A nanobody against a bacterial UPF0235 protein

The starting design was a nanobody set against the UPF0235 protein SAMN05421742_103105 from Alphaproteobacteria. All structures and binding effects described here were computed, and none was measured.

Target sequence: MDDLPISPAGDGVRLRVKLAPRASRNALGAIAADADGRALLKCSVTAPPADGAANAALVRLLAKSLDLPKSAITITAGQSDRLKTLHLAGAPEELMRRLPPLLGKDRR

Starting nanobody: QVQLQESGGGLVQAGGSLRLSCVASGRGASLDNVVWFRQAPGKERKFVAAIGSRSTVYAESVKGRFTISRDNAKNTVHLQMNSLKPEDTAVYYCHSDSDDNDPGYWGKGTQVTVSS

Structure prediction before any mutation:
Amino acid sequence: MDDLPISPAGDGVRLRVKLAPRASRNALGAIAADADGRALLKCSVTAPPADGAANAALVRLLAKSLDLPKSAITITAGQSDRLKTLHLAGAPEELMRRLPPLLGKDRR
Amino acid sequence: QVQLQESGGGLVQAGGSLRLSCVASGRGASLDNVVWFRQAPGKERKFVAAIGSRSTVYAESVKGRFTISRDNAKNTVHLQMNSLKPEDTAVYYCHSDSDDNDPGYWGKGTQVTVSS
């Protein structure tokens, strides 16, 4: 099943990410599946994985790519893991309409 | 240094309106990405509304009642609050995101009190 890596959650949406630190560039990548078949968004950052640098770079990348303020983006799980869950604040219905087209395998 | 100043708070009856302002000053001040938060006594700060370079985002509880806007000529962001409810009572803070490694800047807050 091709699920989206984004879903309504509380006062916003939940986004699942697989982060690759020490990459050649900062970029949103393809939507992929984890071992259980659940969708996640691949993201890469140039920052190293140490001292929260990769997490901060991920938040900056998402803020820029999704046109959201950094403070609207929170890592809620996986702080020290490549598989991360984030919360993006806002009205869930509006975000679920606006954000999925900015993600996905055909994004260029 | 960048400084943010909120204003426009006060006491209003339910159903009323207030217009908050967030003014940025100082070297390199920018309001390209601003978030309003609010904090009721004893509660955590909650997201209210955000304005980015191309879009706006609202919390579900305020969508349709609040409008965020930016006046670049005055380096000011506004939050127009209509149809106010007692549950909107809080201190309202603006926060300006900045580039790259800067954690951003907080204002000192402005009190909004909505009486029933």

Numbering runs sequentially along each chain, and target residues are always marked as such. The nanobody's V35 and A50 lay against target P69, and CDR2 hydrogen-bonded to target D67 and A91. Framework F47 covered target A89 and G90, while CDR3 bonded to target R60, K70 and S71. Each variant was made from the reference, the best design so far, and compared with it.

V57I+Y58Q was predicted to bind more tightly and became the reference. Valine had only grazed the target, whereas the longer isoleucine rested against target E94 and L95, plausibly filling space beside that helix. Q58 kept the backbone bond to target A91, which needs no particular side chain, and the T56 backbone gained a bond to target R98.

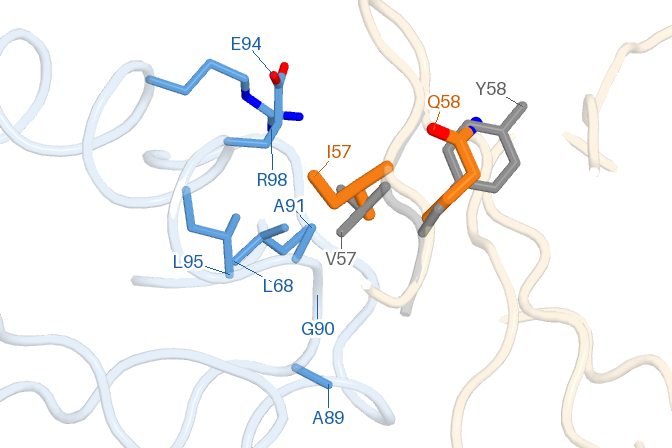
V57I+Y58Q near target A91, E94 and L95, with old side chains gray, new ones orange and target residues blue. Here and below, any dashes link polar atoms that lie close in one sampled model; the text follows the consensus of the predictions, so the two can differ.

With G52R+I57A+N101Y, the modelled interface deteriorated sharply, and the nanobody could not be placed reliably. Arginine may have been too large for the glycine's place beside target D67, while alanine shortened the side chain that had reached target L95.

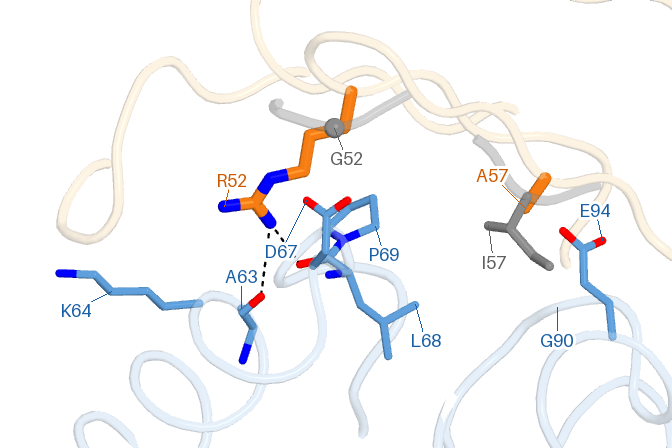
G52R and I57A amid target D67, P69, G90 and E94.

I51L+N101D left predicted binding about the same and was not kept. L51 only brushed target P69. D101 turned a marginal contact with target R60 into a salt bridge, with no evident net benefit.

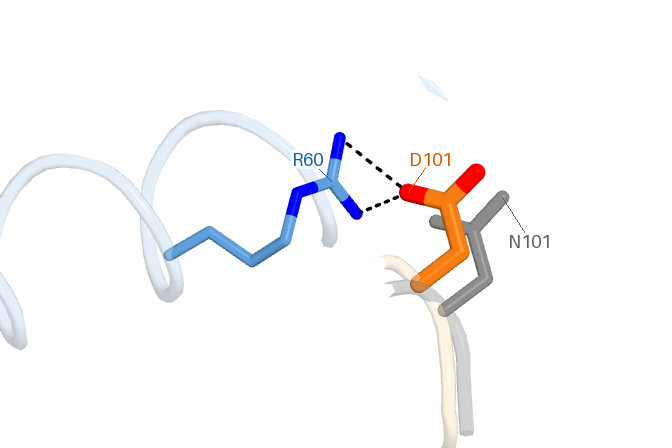
N101D beside target R60.

S55R+D99N was predicted to destabilize the complex greatly, leaving its arrangement uncertain. S55 had bonded to target D67 through both backbone and side chain. Arginine complements an aspartate in charge, but may not fit where a short hydroxyl did. D99N also removed a negative charge near target R60.

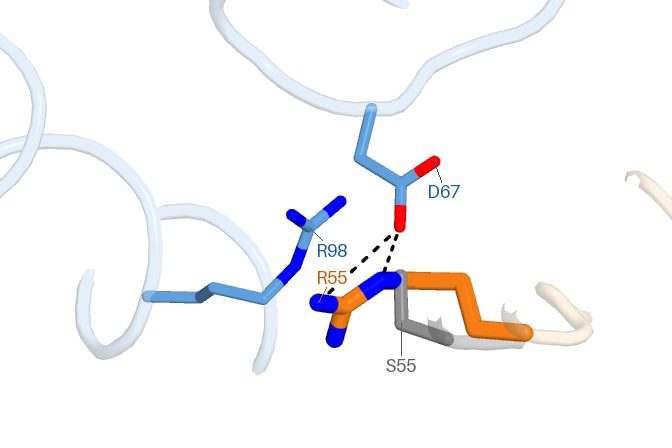
S55R with target D67 and R98.

The modelled interaction became far weaker with G52N+N101G, and no dependable structure emerged. Both original residues had made only glancing contacts, with target D67 and R60 respectively. Crowding at 52 or a looser CDR3 could be responsible.

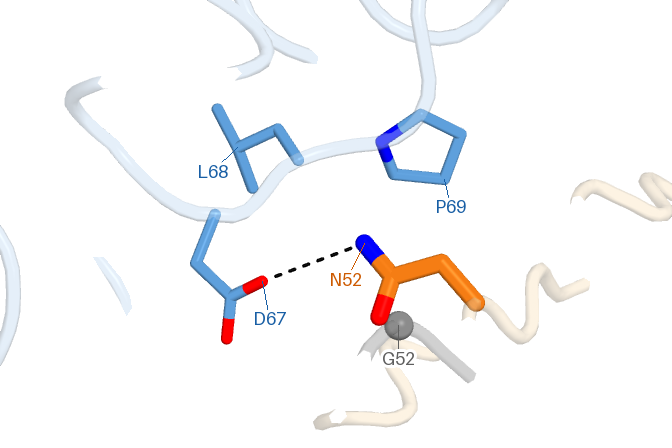
G52N next to target D67, L68 and P69.

T56S+D97Y was predicted to weaken binding severely, with no trustworthy placement. Serine could in principle have kept the backbone bond from 56 to target R98. Suspicion falls more on losing D97, which had nestled against target P69 and K70 and bonded to the backbone of target K70 and S71.

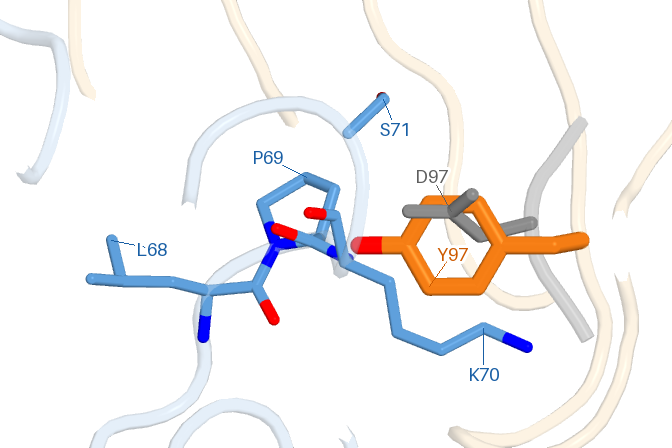
D97Y laid onto the earlier design's pose, with target P69, K70 and S71.

S98L+D99R was predicted to bind more weakly. The backbone bond from 98 to target K70 disappeared, suggesting a shift in the loop. R99 only skimmed that lysine and brought positive charge to an already basic patch.

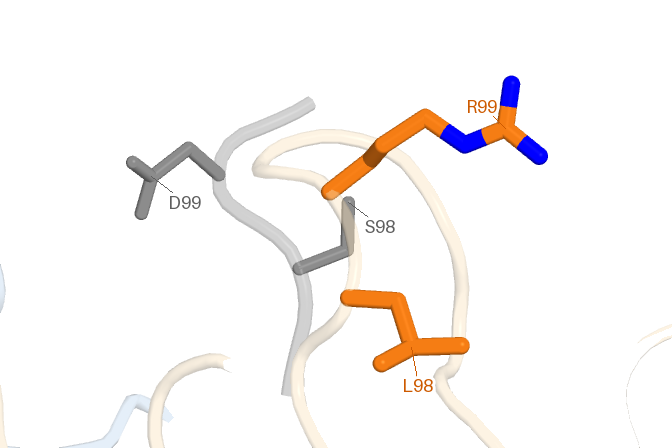
S98L+D99R, with the old binder laid onto the new pose and no target residue close enough to draw.

G52S+N101D was predicted to strengthen binding greatly and became the reference. Where glycine had hardly met target D67, serine lay against it and bonded to both its side chain and backbone, although backbone bonds from S53 and R54 to that residue were lost. D101 merely grazed target K70. Since N101D had brought no gain alongside I51L, serine is the likelier cause, perhaps being small enough to fit where arginine and asparagine were not.

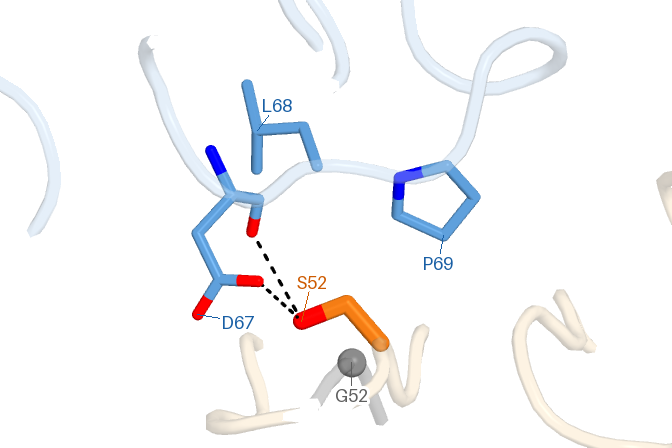
G52S alongside target D67, L68 and P69.

Under N33V+D97Q the modelled interface deteriorated markedly. V33 still touched target P69, and Q97 still bonded to target K70 and S71, but no longer lay against the lysine. S52 and S55 each lost part of their hold on target D67, so a longer residue at 97 may have displaced CDR2.

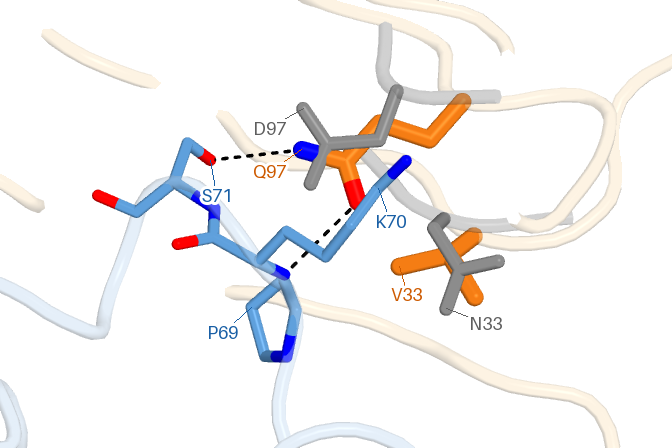
N33V+D97Q with target P69, K70 and S71.

For I57L+S98Q, the modelled interaction got weaker. Leucine met target G90, E94 and L95 as isoleucine had, and Q98 kept the backbone bond to target K70. The losses lay elsewhere: N33 left target P69 and S52 loosened on target D67, hinting at a change in how the nanobody sat.

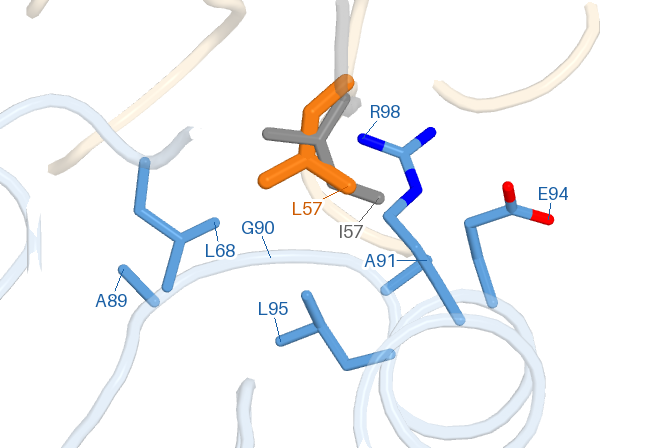
I57L among target G90, E94 and L95.

N33I+D99Y made little difference to predicted binding and was set aside. I33 preserved the contact with target P69. Unlike the loosely engaged aspartate, Y99 leaned on target A63 and K64 and bonded to target D67. However, S52 and S55 gave up bonds involving target D67, so gains and losses may have cancelled.

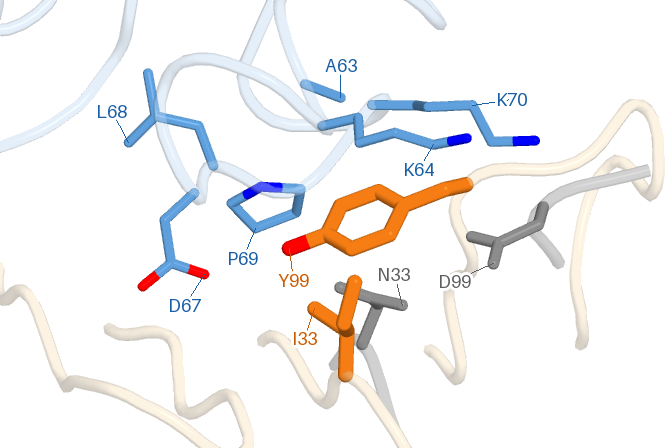
N33I+D99Y with target A63, K64, D67 and P69.

R54N+A59K+D97Y was predicted to bind far more weakly, and its position on the target was unresolved. R54 and A59 had been peripheral, so the likeliest problem was again a bulky ring replacing the aspartate at the backbone of target K70 and S71.

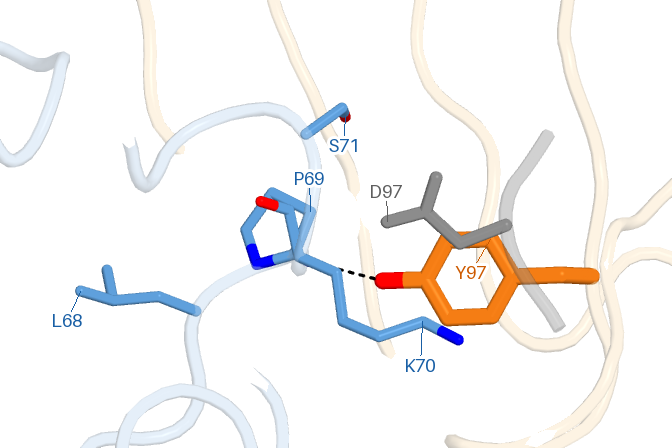
D97Y near target P69, K70 and S71.

The modelled interface improved with I51L+D99E+D102E, which became the reference. L51, E99 and E102 made only faint contact with target P69, R60 and K70, respectively, while D101 newly settled against target A56. The glutamates preserved negative charge near the basic patch, but the contacts do not clearly explain the gain.

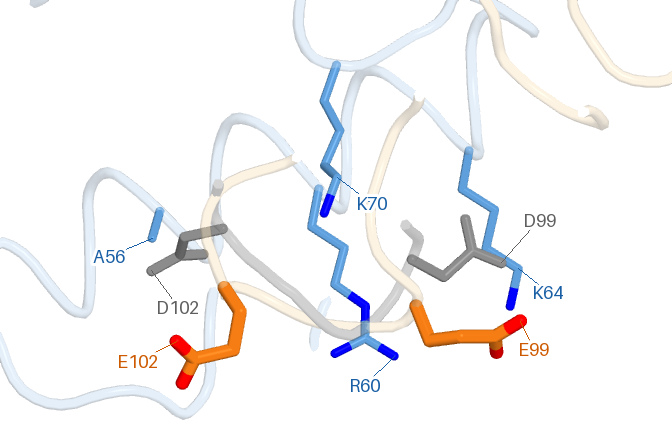
D99E and D102E with target A56, R60, K64 and K70.

S53K+T56E+S98W was predicted to destabilize the complex substantially. Bonds from 53 to target D67, from 56 to target R98 and from 98 to target K70 all vanished, and S52 and H95 lost contacts too. Neither K53 nor E56 formed the salt bridge its charge might suggest, perhaps because these sites suit short side chains.

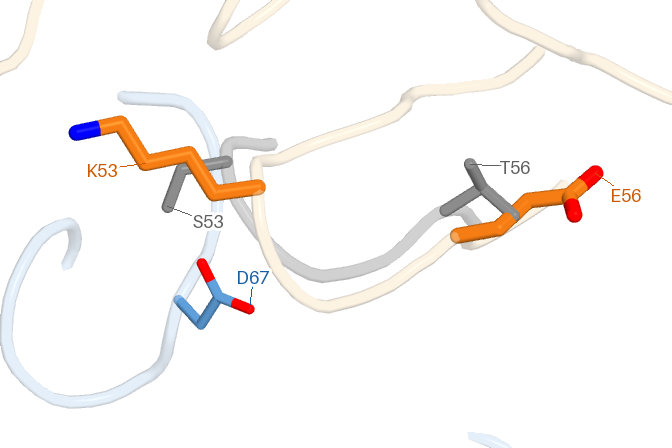
S53K and T56E with target D67.

With Q58N+D101G the modelled interaction held roughly steady, and the reference stayed. N58 retained the backbone bond to target A91. Glycine gave up D101's contact with target A56 and its salt bridge to target R60, and D100 lost its bond to target K70. The salt bridge therefore appeared dispensable.

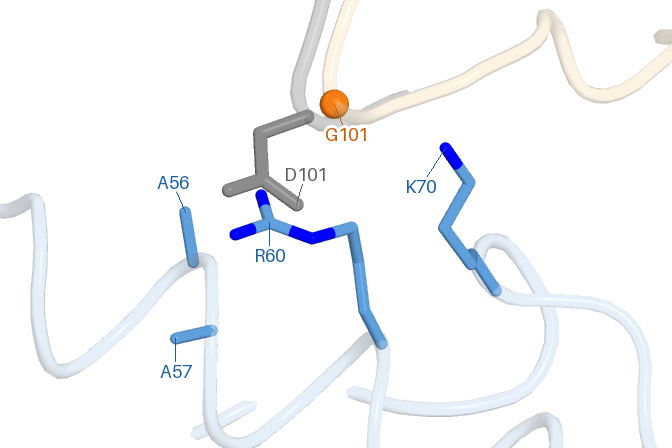
D101G near target A56, R60 and K70.

D100G+D101L was predicted to weaken binding. Both positions disengaged, S98 lost its bond to target K70, and D97 came away from target P69. A new salt bridge between E102 and target K70 apparently could not offset this wider loosening of CDR3.

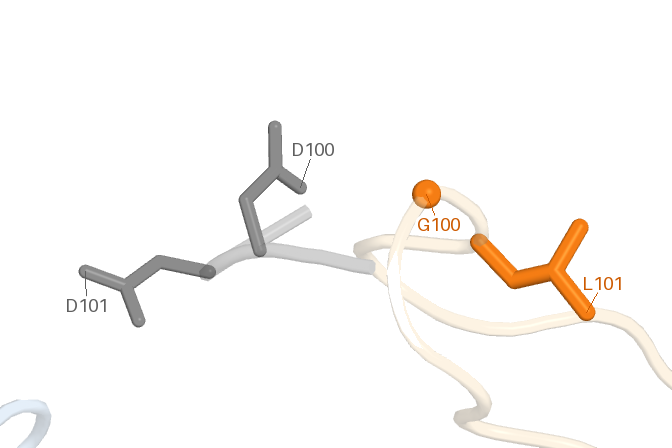
D100G+D101L, with the old binder laid onto the new pose and no target residue within drawing range.

D97I+E102L made the modelled interaction far weaker, with no credible docking. Isoleucine cannot reproduce the aspartate's hydrogen bond to the backbone of target K70, and together the changes removed negative charge around that lysine.

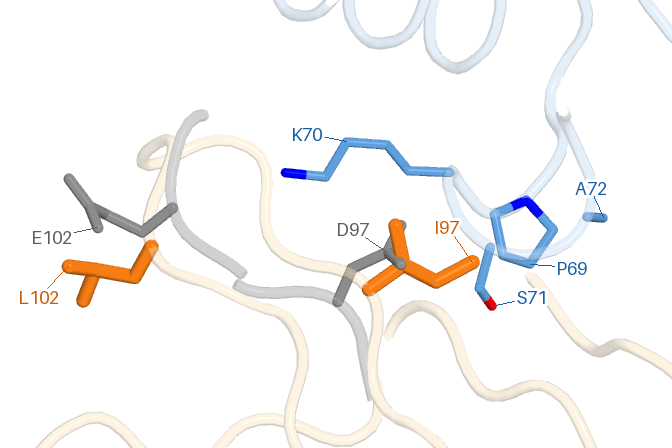
D97I+E102L laid onto the earlier design's pose, with target P69, K70 and S71.

I57V+H95N+D97E was likewise predicted to bind much more weakly, in no well-defined orientation. It shortened the residue facing target L95, replaced the histidine bonded to target S71, and lengthened the acid at 97. Keeping that charge was not enough, though the damage cannot be assigned to one change.

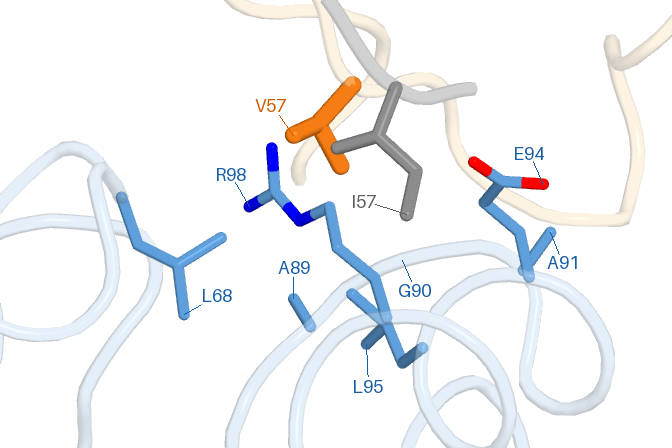
I57V facing target G90, E94 and L95.

H95S+D97W+E102S was predicted to weaken binding drastically. S95 and S102 made no lasting contact. W97 lay against target L68 and P69 but lacked the bond to target K70, and S52 lost its bond to the backbone of target D67. Hydrophobic bulk seemed a poor substitute for these polar contacts.

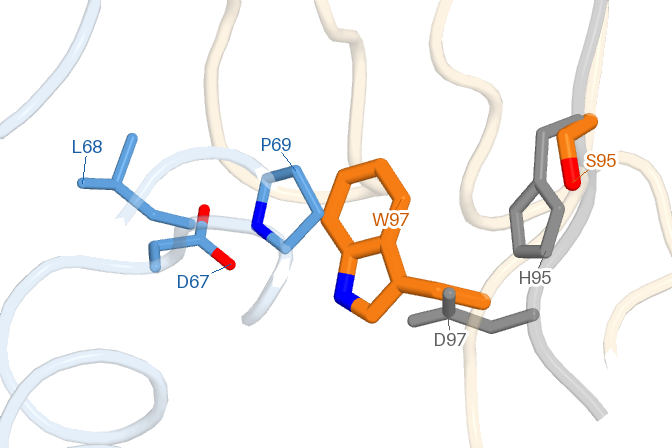
H95S and D97W, with the old binder laid onto the new pose, near target D67, L68 and P69.

The best design overall carried I51L+G52S+V57I+Y58Q+D99E+N101D+D102E. It was predicted to bind far more tightly than the start, with a confidently modelled interface.

Final nanobody: QVQLQESGGGLVQAGGSLRLSCVASGRGASLDNVVWFRQAPGKERKFVAALSSRSTIQAESVKGRFTISRDNAKNTVHLQMNSLKPEDTAVYYCHSDSEDDEPGYWGKGTQVTVSS

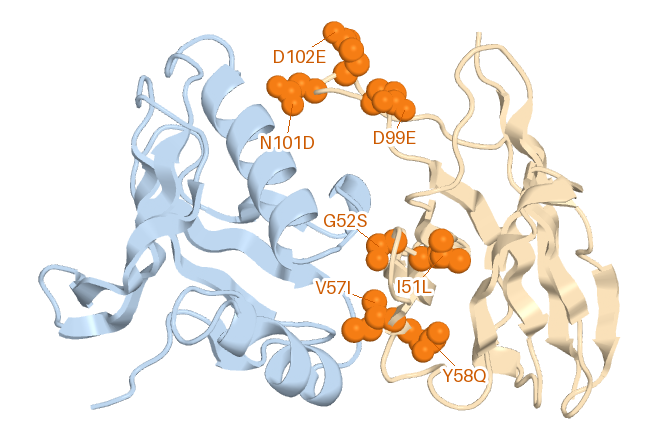
The whole final complex, with the target pale blue, the nanobody pale orange and side chains that differ from the start as orange spheres.

The predictions favor a binder that closely follows the target's D67 to S71 segment. Small hydroxyl side chains at nanobody positions 52, 53 and 55 suit target D67, while N33, V35 and A50 cover target P69. H95 and D97 meet target S71 and K70, supported by the backbone at 98 and 100. Isoleucine at 57 suits the surface at target G90, E94 and L95, with F47 nearby. Position 58 binds through its backbone and appears more tolerant, as do 99 and 101, although the best design kept 99 to 102 acidic.

The predictions argue against large side chains at 52, 53 and 55 and against replacing D97 or S98. Every such variant fared worse, though each carried other changes too. An added salt bridge or a larger hydrophobic contact was not expected to help if the close hydrogen bonding at target D67 and K70 was lost in exchange.